# Redesigning a minibinder against TusB

The target was TusB, a sulfurtransferase complex subunit from Candidatus Methylospira mobilis, and the binder was a helical miniprotein of 88 residues.

Target sequence: MSTLHLLSQPQALEACLSRAEEGDVVLILGAGALVCRHPEKCATRINLQWRVMRDALEMHGITEARLPHSLQCIDYAAFVDLAAAASRCLSWF

Starting binder: MEEDKREFLEKFEKFSEKSGKFLEKLKEAKESGEDPEEVWKDFKEILKILRRLLEIYKNIEDPEVKELLEEAREIFLKLLFMISELNR

Predicted starting complex, target first:
């Protein structure tokens, strides 16, 4: 059973990480993409599944190719699939 | 192409109708303590329709369809946000 965490603001990252458990998915969307400019915290939580919306990266001018491999860029079809697979959802803003 | 647009519009109407009914269920679930598992089942049915809309859209270059898909994405996010409040 895993939680889908929606990170929509960069300042909510620490609160999200304090609640997230092994195997959970953290999906970065909207303004949350600003965390991708300094993705070191994404790399330190190795037991989490990290995803970021492509449109969020584009909105903030962040190049997908520069992201660490552990942070996967996805589209809305994959987002819908993540929601369908989740047991619950928490939003962080 | 005209068949794809007709299918998109038909399924968008269904998505919109089910989403509206589901939104009302979420408001009642917050007050009545409805079983979260049943809420998730209803949501997943809506997600199947949305998944189909996204798939049909790949074959269409139409401004009306693009606008409706953007609306469907906004509805999806709104529902997901409201579900997340039930989990708090």
């Amino acid at each position: 059973m895993s939680t889908l965490h929606l990170l929509s603001q960069p300042q909510a990252l620490e609160a999200c990480l304090s609640r997230a458990e092994e195997g959970d998915v953290v999906l970065i969307l909207g303004a949350g993409a600003l965390v991708c400019r300094h993705p070191e915290k994404c790399a330190t939580r190795i037991n989490l599944q990290w995803r970021v919306m492509r449109d969020a990266l584009e909105m903030h001018g962040i190049t997908e190719a520069r992201l660490p491999h552990s942070l996967q860029c996805i589209d809305y079809a994959a987002f819908v699939d993540l929601a369908a697979a989740a047991s619950r959802c928490l939003s962080w803003f | 192409m005209e068949e794809d647009k007709r299918e998109f519009l038909e399924k968008f109407e269904k998505f919109s109708e089910k989403s509206g009914k589901f939104l009302e269920k979420l408001k009642e679930a917050k007050e009545s303590g409805e079983d979260p598992e049943e809420v998730w089942k209803d949501f997943k049915e809506i997600l199947k329709i949305l998944r189909r809309l996204l798939e049909i859209y790949k074959n269409i270059e139409d401004p009306e369809v693009k606008e409706l898909l953007e609306e469907a994405r906004e509805i999806f996010l709104k529902l997901l946000f409201m579900i997340s409040e039930l989990n708090r």

The site on TusB combined a helical stretch, from Y76 to A85, with strand residues L4, L6 and R88 to S91 and nearby loops. The binder faced it with its second and third helices. Nothing was measured: all structures and outcomes described here were computed. Each trial was built on and compared with the best design so far, called the parent.

## Trial 1: L80->I

Under L80->I, the interface was predicted to become stronger. In the binder's third helix, isoleucine touched the same target residues as leucine had: L6, F79 and C89. Its earlier branch point may have suited this hydrophobic pocket better. Nearby, binder L77 reached target Y76 and binder S84 reached target S91, while binder F76 lost target A83. This variant became the parent.

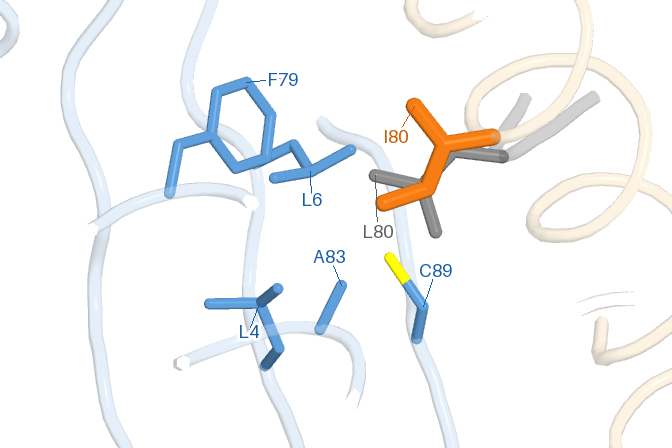
L80->I beside target L6, F79 and C89, with the old side chain in gray, the new one in orange and target residues in blue. Dashes in these pictures mark polar contacts in a single prediction; only those that persist from model to model count as bonds in the text.

## Trial 2: L77->V/F81->W

When L77->V/F81->W was applied, predicted binding fell sharply. In the third helix, the shorter V77 kept target Y76 but lost F79. W81 kept target S8 and S91 and reached F93, but gave up L6 and L29. Both changes removed hydrophobic contacts, so either could have been responsible. The parent was kept.

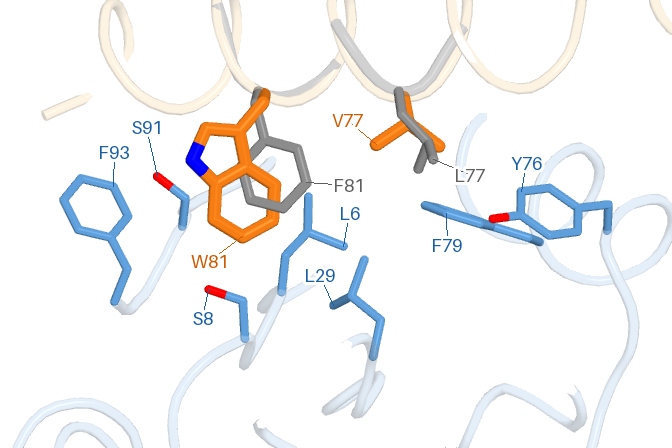
L77->V/F81->W with target L6, L29, Y76, F79 and F93.

## Trial 3: I80->K

I80->K gave a much worse binder in the prediction and was rejected. Isoleucine had nestled among target L6, F79 and C89, whereas the lysine variant could not be placed reliably on the target. Burying a charge without a partner is costly, which was the likely cause.

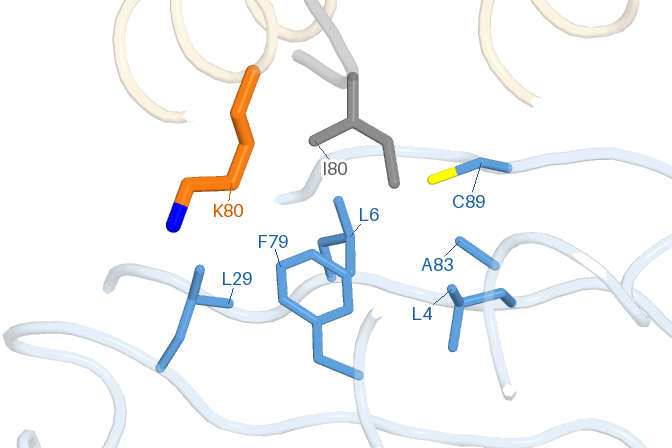
I80->K near target L6, F79 and C89.

## Trial 4: L50->A/R51->Y

Under L50->A/R51->Y, the modelled interface became far weaker. Both second-helix residues had lain against target V80, and R51 had formed a salt bridge with target D81. Alanine offered less hydrophobic surface and tyrosine no positive charge, but the binding mode was too uncertain to show which mattered. The pair was discarded.

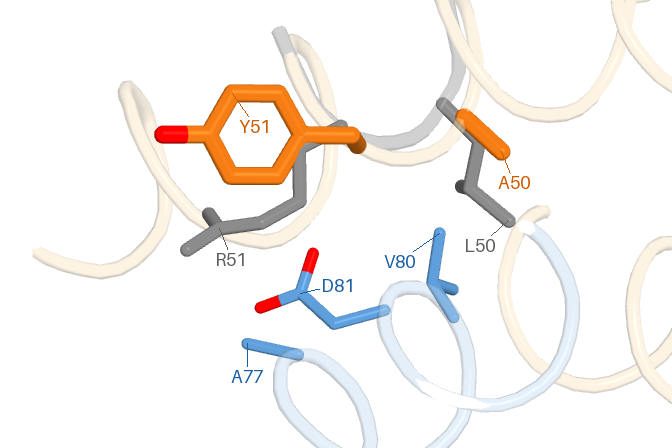
L50->A/R51->Y, laid onto the parent's pose, with target A77, V80 and D81.

## Trial 5: R88->T

With R88->T applied, predicted binding stayed about flat. The binder's terminal arginine had hydrogen-bonded to the backbone of target S91, while threonine made no lasting contact. That bond apparently contributed little, as is common at a mobile chain end. The parent was retained.

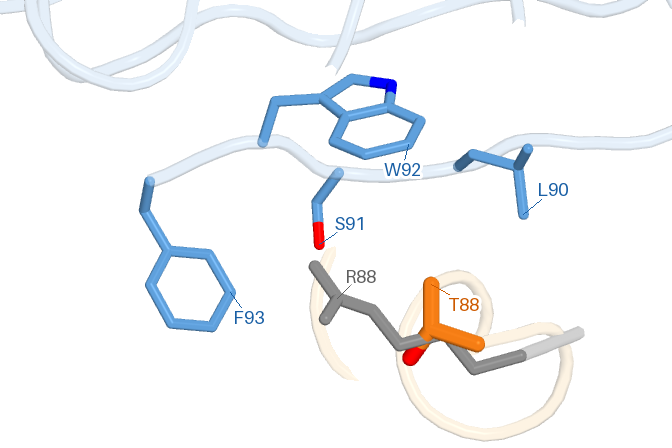
R88->T beside target L90, S91, W92 and F93.

## Trial 6: F76->V

F76->V produced a far poorer predicted binder and was dropped. The third-helix phenylalanine had covered target Y76, F79 and V80, but valine only grazed Y76. Binder L77 and F81 also lost target Y76 and L6, respectively. Despite new contacts elsewhere, the small side chain probably left a hydrophobic gap.

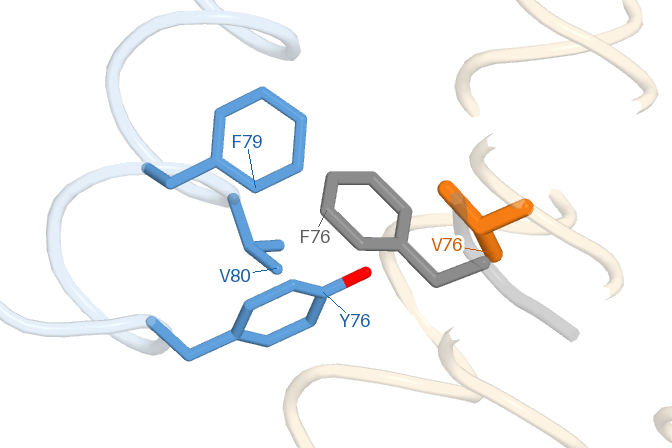
F76->V with target Y76, F79 and V80.

## Trial 7: N87->H

Under N87->H, the predicted interface became neither stronger nor weaker. Near the end of the third helix, histidine preserved asparagine's hydrogen bond to the backbone of target C89 and also leaned against target R88. Either polar side chain seemed able to serve this strand, and the parent stood.

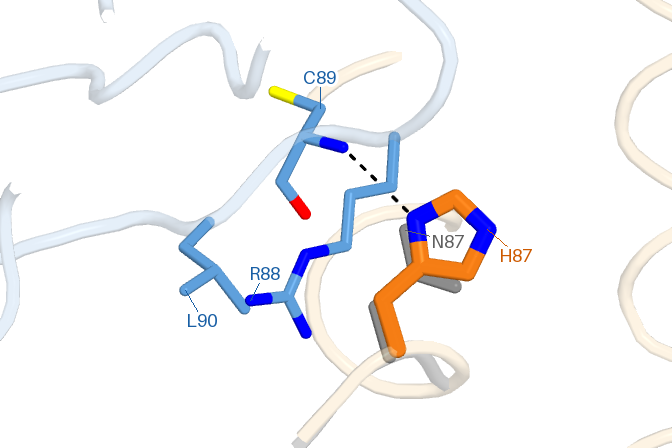
N87->H beside target R88, C89 and L90.

## Trial 8: F81->L

When F81->L was introduced, predicted binding went down. The binder's phenylalanine had spanned target L6, S8, L29 and S91, whereas leucine merely brushed L6 and S91. Hydrophobicity alone appeared insufficient without the ring's reach. Since the bulkier tryptophan of trial 2 had also shed contacts, shape probably mattered too. F81 was kept.

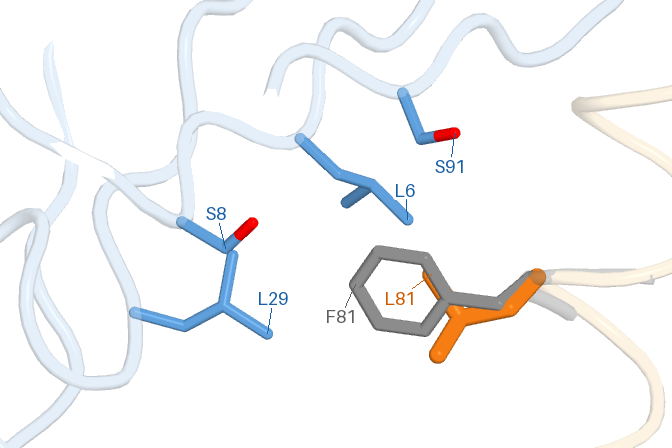
F81->L with target L6, S8, L29 and S91.

## Trial 9: K44->E/R51->K

K44->E/R51->K made a worse binder in the model and was set aside. In the second helix, K44 had hydrogen-bonded to the backbone of target A84 and A86, where a helix ends. Glutamate cannot donate such bonds and lost contact, while binder W40 lost its bond to target S87. K51 kept the salt bridge to target D81 but left V80, so both changes may have contributed.

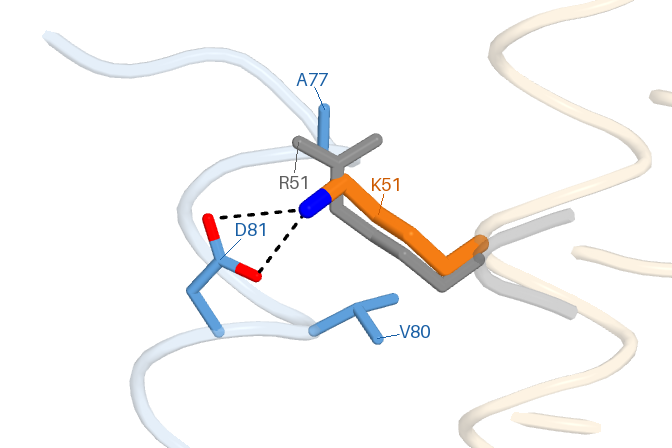
R51->K with target A77, V80 and D81.

## Trial 10: F76->I

Under F76->I, the computed interface weakened greatly. Isoleucine held target F79 but lost Y76 and V80, and binder F81 slipped from target L6 and L29. A new salt bridge from binder R73 to target D55 did not compensate. As with valine, a branched aliphatic side chain seemed a poor substitute for the broad ring, and F76 stayed.

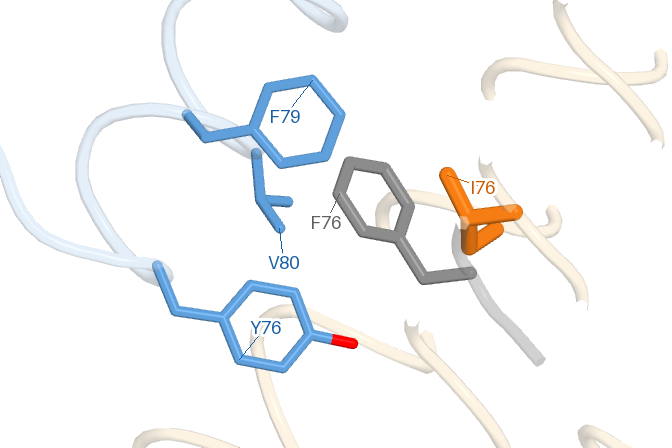
F76->I with target Y76, F79 and V80.

## Trial 11: R73->W/F76->M

Applying R73->W/F76->M lowered predicted binding steeply. In the third helix, W73 extended arginine's contact with target Y76 to M53 and F79, but M76 retained only F79. Binder L54 also lost target A77. The result resembled the other replacements of F76, although a cost from tryptophan could not be excluded. Neither change was kept.

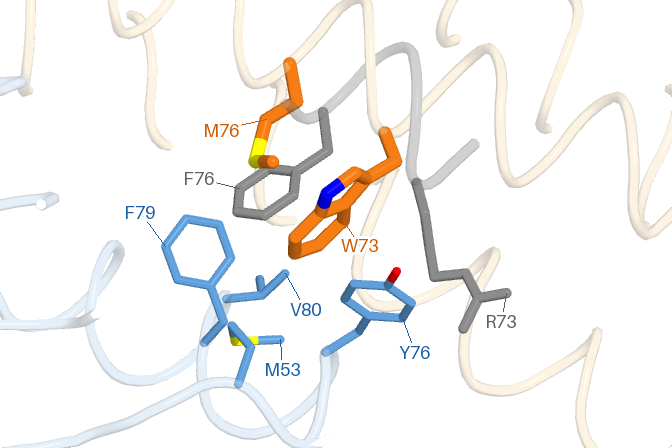
R73->W/F76->M with target M53, Y76, F79 and V80.

## Trial 12: L47->Y

L47->Y yielded a much weaker predicted binder and was rejected. The second-helix leucine had rested on target V80, A83 and A84. Tyrosine lost A83, and binder K44 lost its contact and hydrogen bond with target A84. Small alanines allow helices to approach closely, so the larger ring may have wedged them apart.

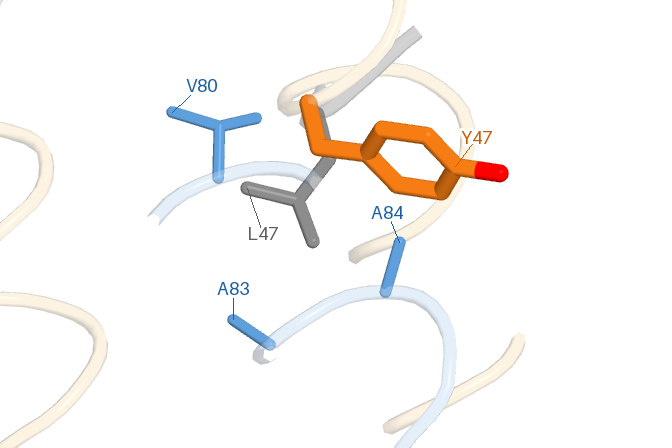
L47->Y against target V80, A83 and A84.

## Trial 13: S84->P

Under S84->P, the interface was predicted to weaken. Proline still touched target C89, L90 and S91 but lacked serine's hydrogen bond to S91, and binder W40 lost its bond to the backbone of target S87. Proline has no backbone amide hydrogen and may have distorted the third helix. The parent remained.

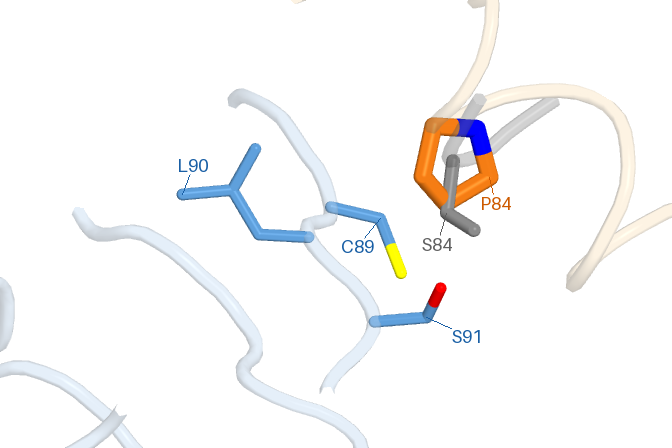
S84->P beside target C89, L90 and S91.

## Trial 14: K44->R/R51->Q

With K44->R/R51->Q in place, predicted binding declined. R44 kept the hydrogen bonds to the backbone of target A84 and A86, though not lysine's close fit against A84. Q51 replaced the salt bridge to target D81 with a neutral hydrogen bond, and both it and binder L47 lost target V80. Looser packing and the missing charge pair were both plausible causes. The pair was not adopted.

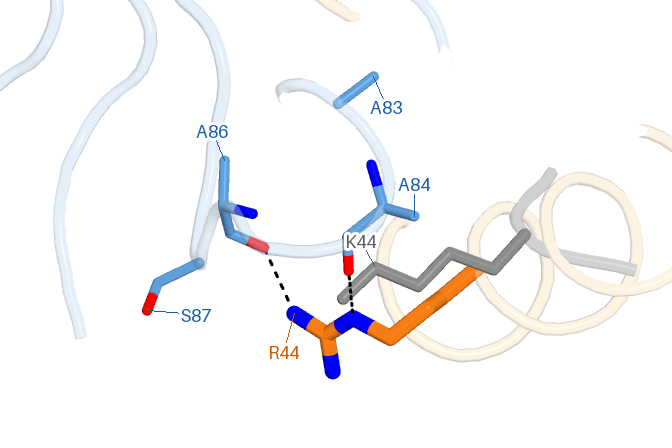
K44->R near target A83, A84, A86 and S87.

## Trial 15: R73->I/R88->Q

R73->I/R88->Q gave a better predicted binder. I73 maintained the contact with target Y76 using an uncharged, hydrophobic side chain, although binder F76 no longer touched that tyrosine. Q88 kept the bond to the backbone of target S91 and added another hydrogen bond to that serine. Either change could have supplied the gain, and both were carried into the new parent.

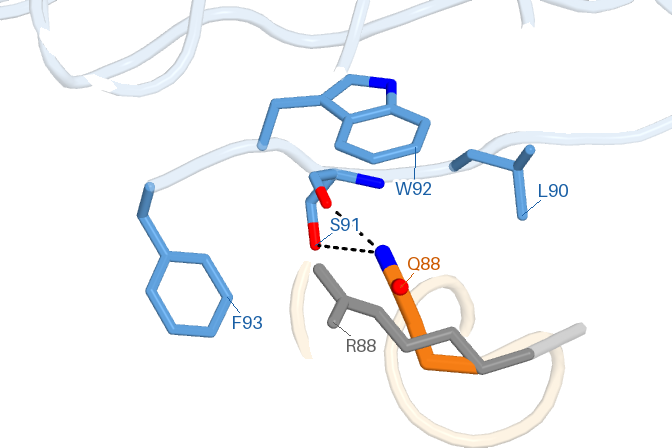
R88->Q beside target L90, S91, W92 and F93.

## Trial 16: E74->G

Under E74->G, the modelled interface stayed about as strong. Neither residue at this third-helix position engaged the target, which probably explained the tolerance. Binder Q88 lost its added hydrogen bond to target S91 without evident cost. The parent was unchanged.

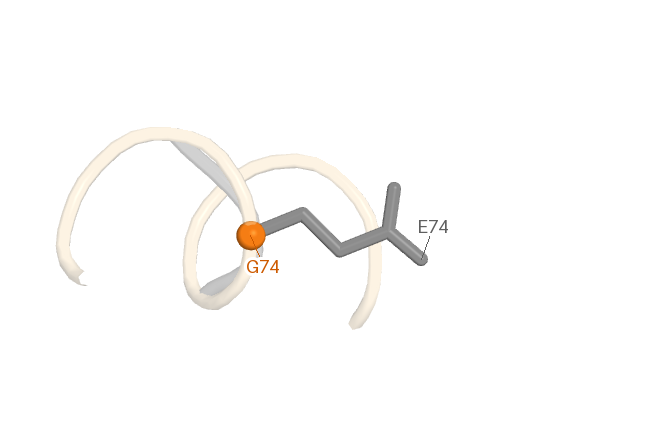
E74->G, with no target residue close enough to be drawn.

## Trial 17: L47->Y/I80->Y

When L47->Y/I80->Y was applied, predicted binding dropped heavily. No dependable arrangement of the complex emerged. Tyrosine may have overfilled the pocket formed by target L6, F79 and C89, but L47->Y alone had been very damaging in trial 12, so the effect of Y80 remained unknown. Both changes were discarded.

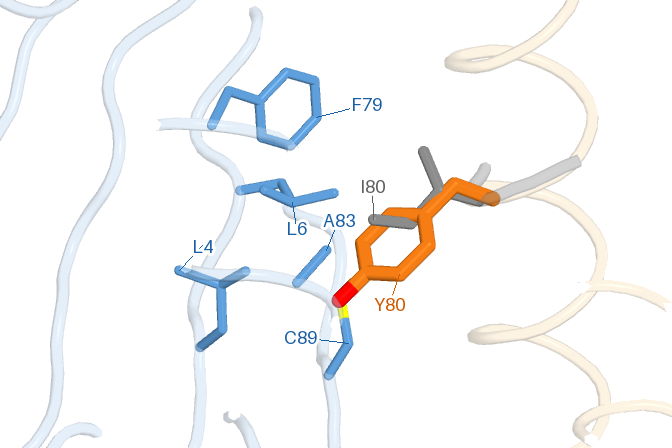
I80->Y near target L6, F79 and C89.

## Trial 18: S84->A

S84->A brought essentially no change in predicted binding. Alanine kept the contacts with target C89, L90 and S91 but lost the hydrogen bond to S91, and binder Q88 lost its added bond there too. The serine hydroxyl thus seemed dispensable, suggesting that proline's penalty in trial 13 came from its ring and backbone. The parent was kept.

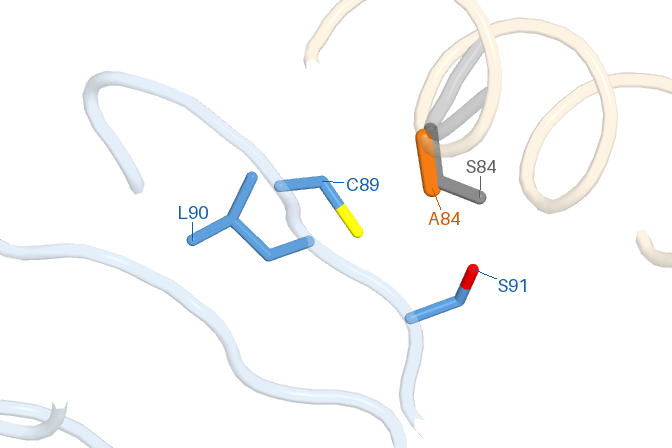
S84->A beside target C89, L90 and S91.

## Trial 19: L47->E/L54->E

Under L47->E/L54->E, the predicted interface became far weaker, and the model could not settle on a placement. Binder L47 had covered target V80, A83 and A84, and L54 had covered A77. Glutamates probably suited this nonpolar face poorly and may have been repelled by target D81, but their effects could not be separated. The pair was rejected.

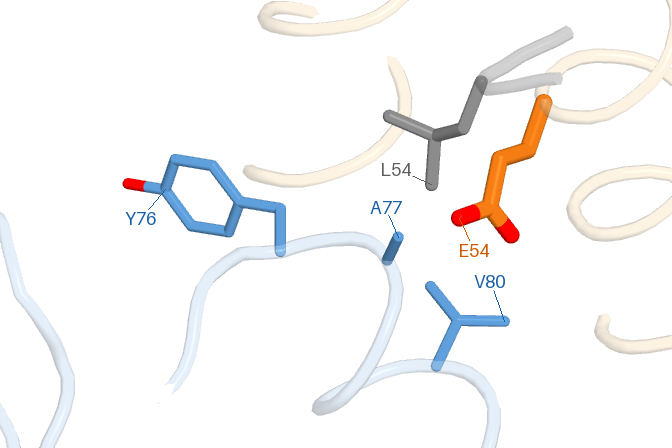
L54->E near target Y76, A77 and V80.

## The final design

The best design was that of trial 15, carrying R73->I/L80->I/R88->Q. It was predicted to bind better than the starting design, and its interface was modelled with confidence.

Final binder: MEEDKREFLEKFEKFSEKSGKFLEKLKEAKESGEDPEEVWKDFKEILKILRRLLEIYKNIEDPEVKELLEEAIEIFLKLIFMISELNQ

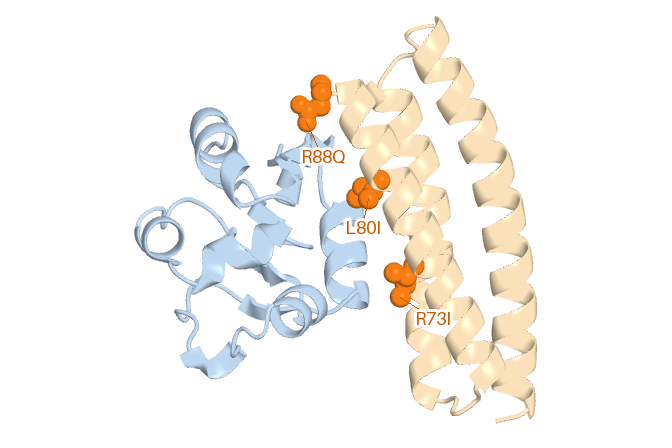
The final complex, with the target in pale blue, the binder in pale orange and the side chains that differ from the start as orange spheres.

## What the predictions favored

The predictions favored a closely fitted hydrophobic core. On the binder, this meant isoleucine at 80 for target L6, F79 and C89, phenylalanine at 76 for target F79 and V80, phenylalanine at 81 for target L6 and L29, and leucine at 47 against the target helix. Binder L50, L54 and L77 extended this surface, but were changed only in pairs.

Around the core, the favored designs kept binder K44 bonding to the backbone of target A84 and A86, and binder R51 paired with target D81, again on paired evidence. Binder W40 lay against target S87 and R88 but was never varied. I73 and Q88 helped as a pair. The binder's periphery was more forgiving, accepting glycine at 74, alanine at 84, histidine at 87 and threonine at 88.

The changes to avoid, by these predictions, were charges on the hydrophobic face, smaller aliphatic replacements for F76 or F81, a bulky ring at 47 and proline at 84.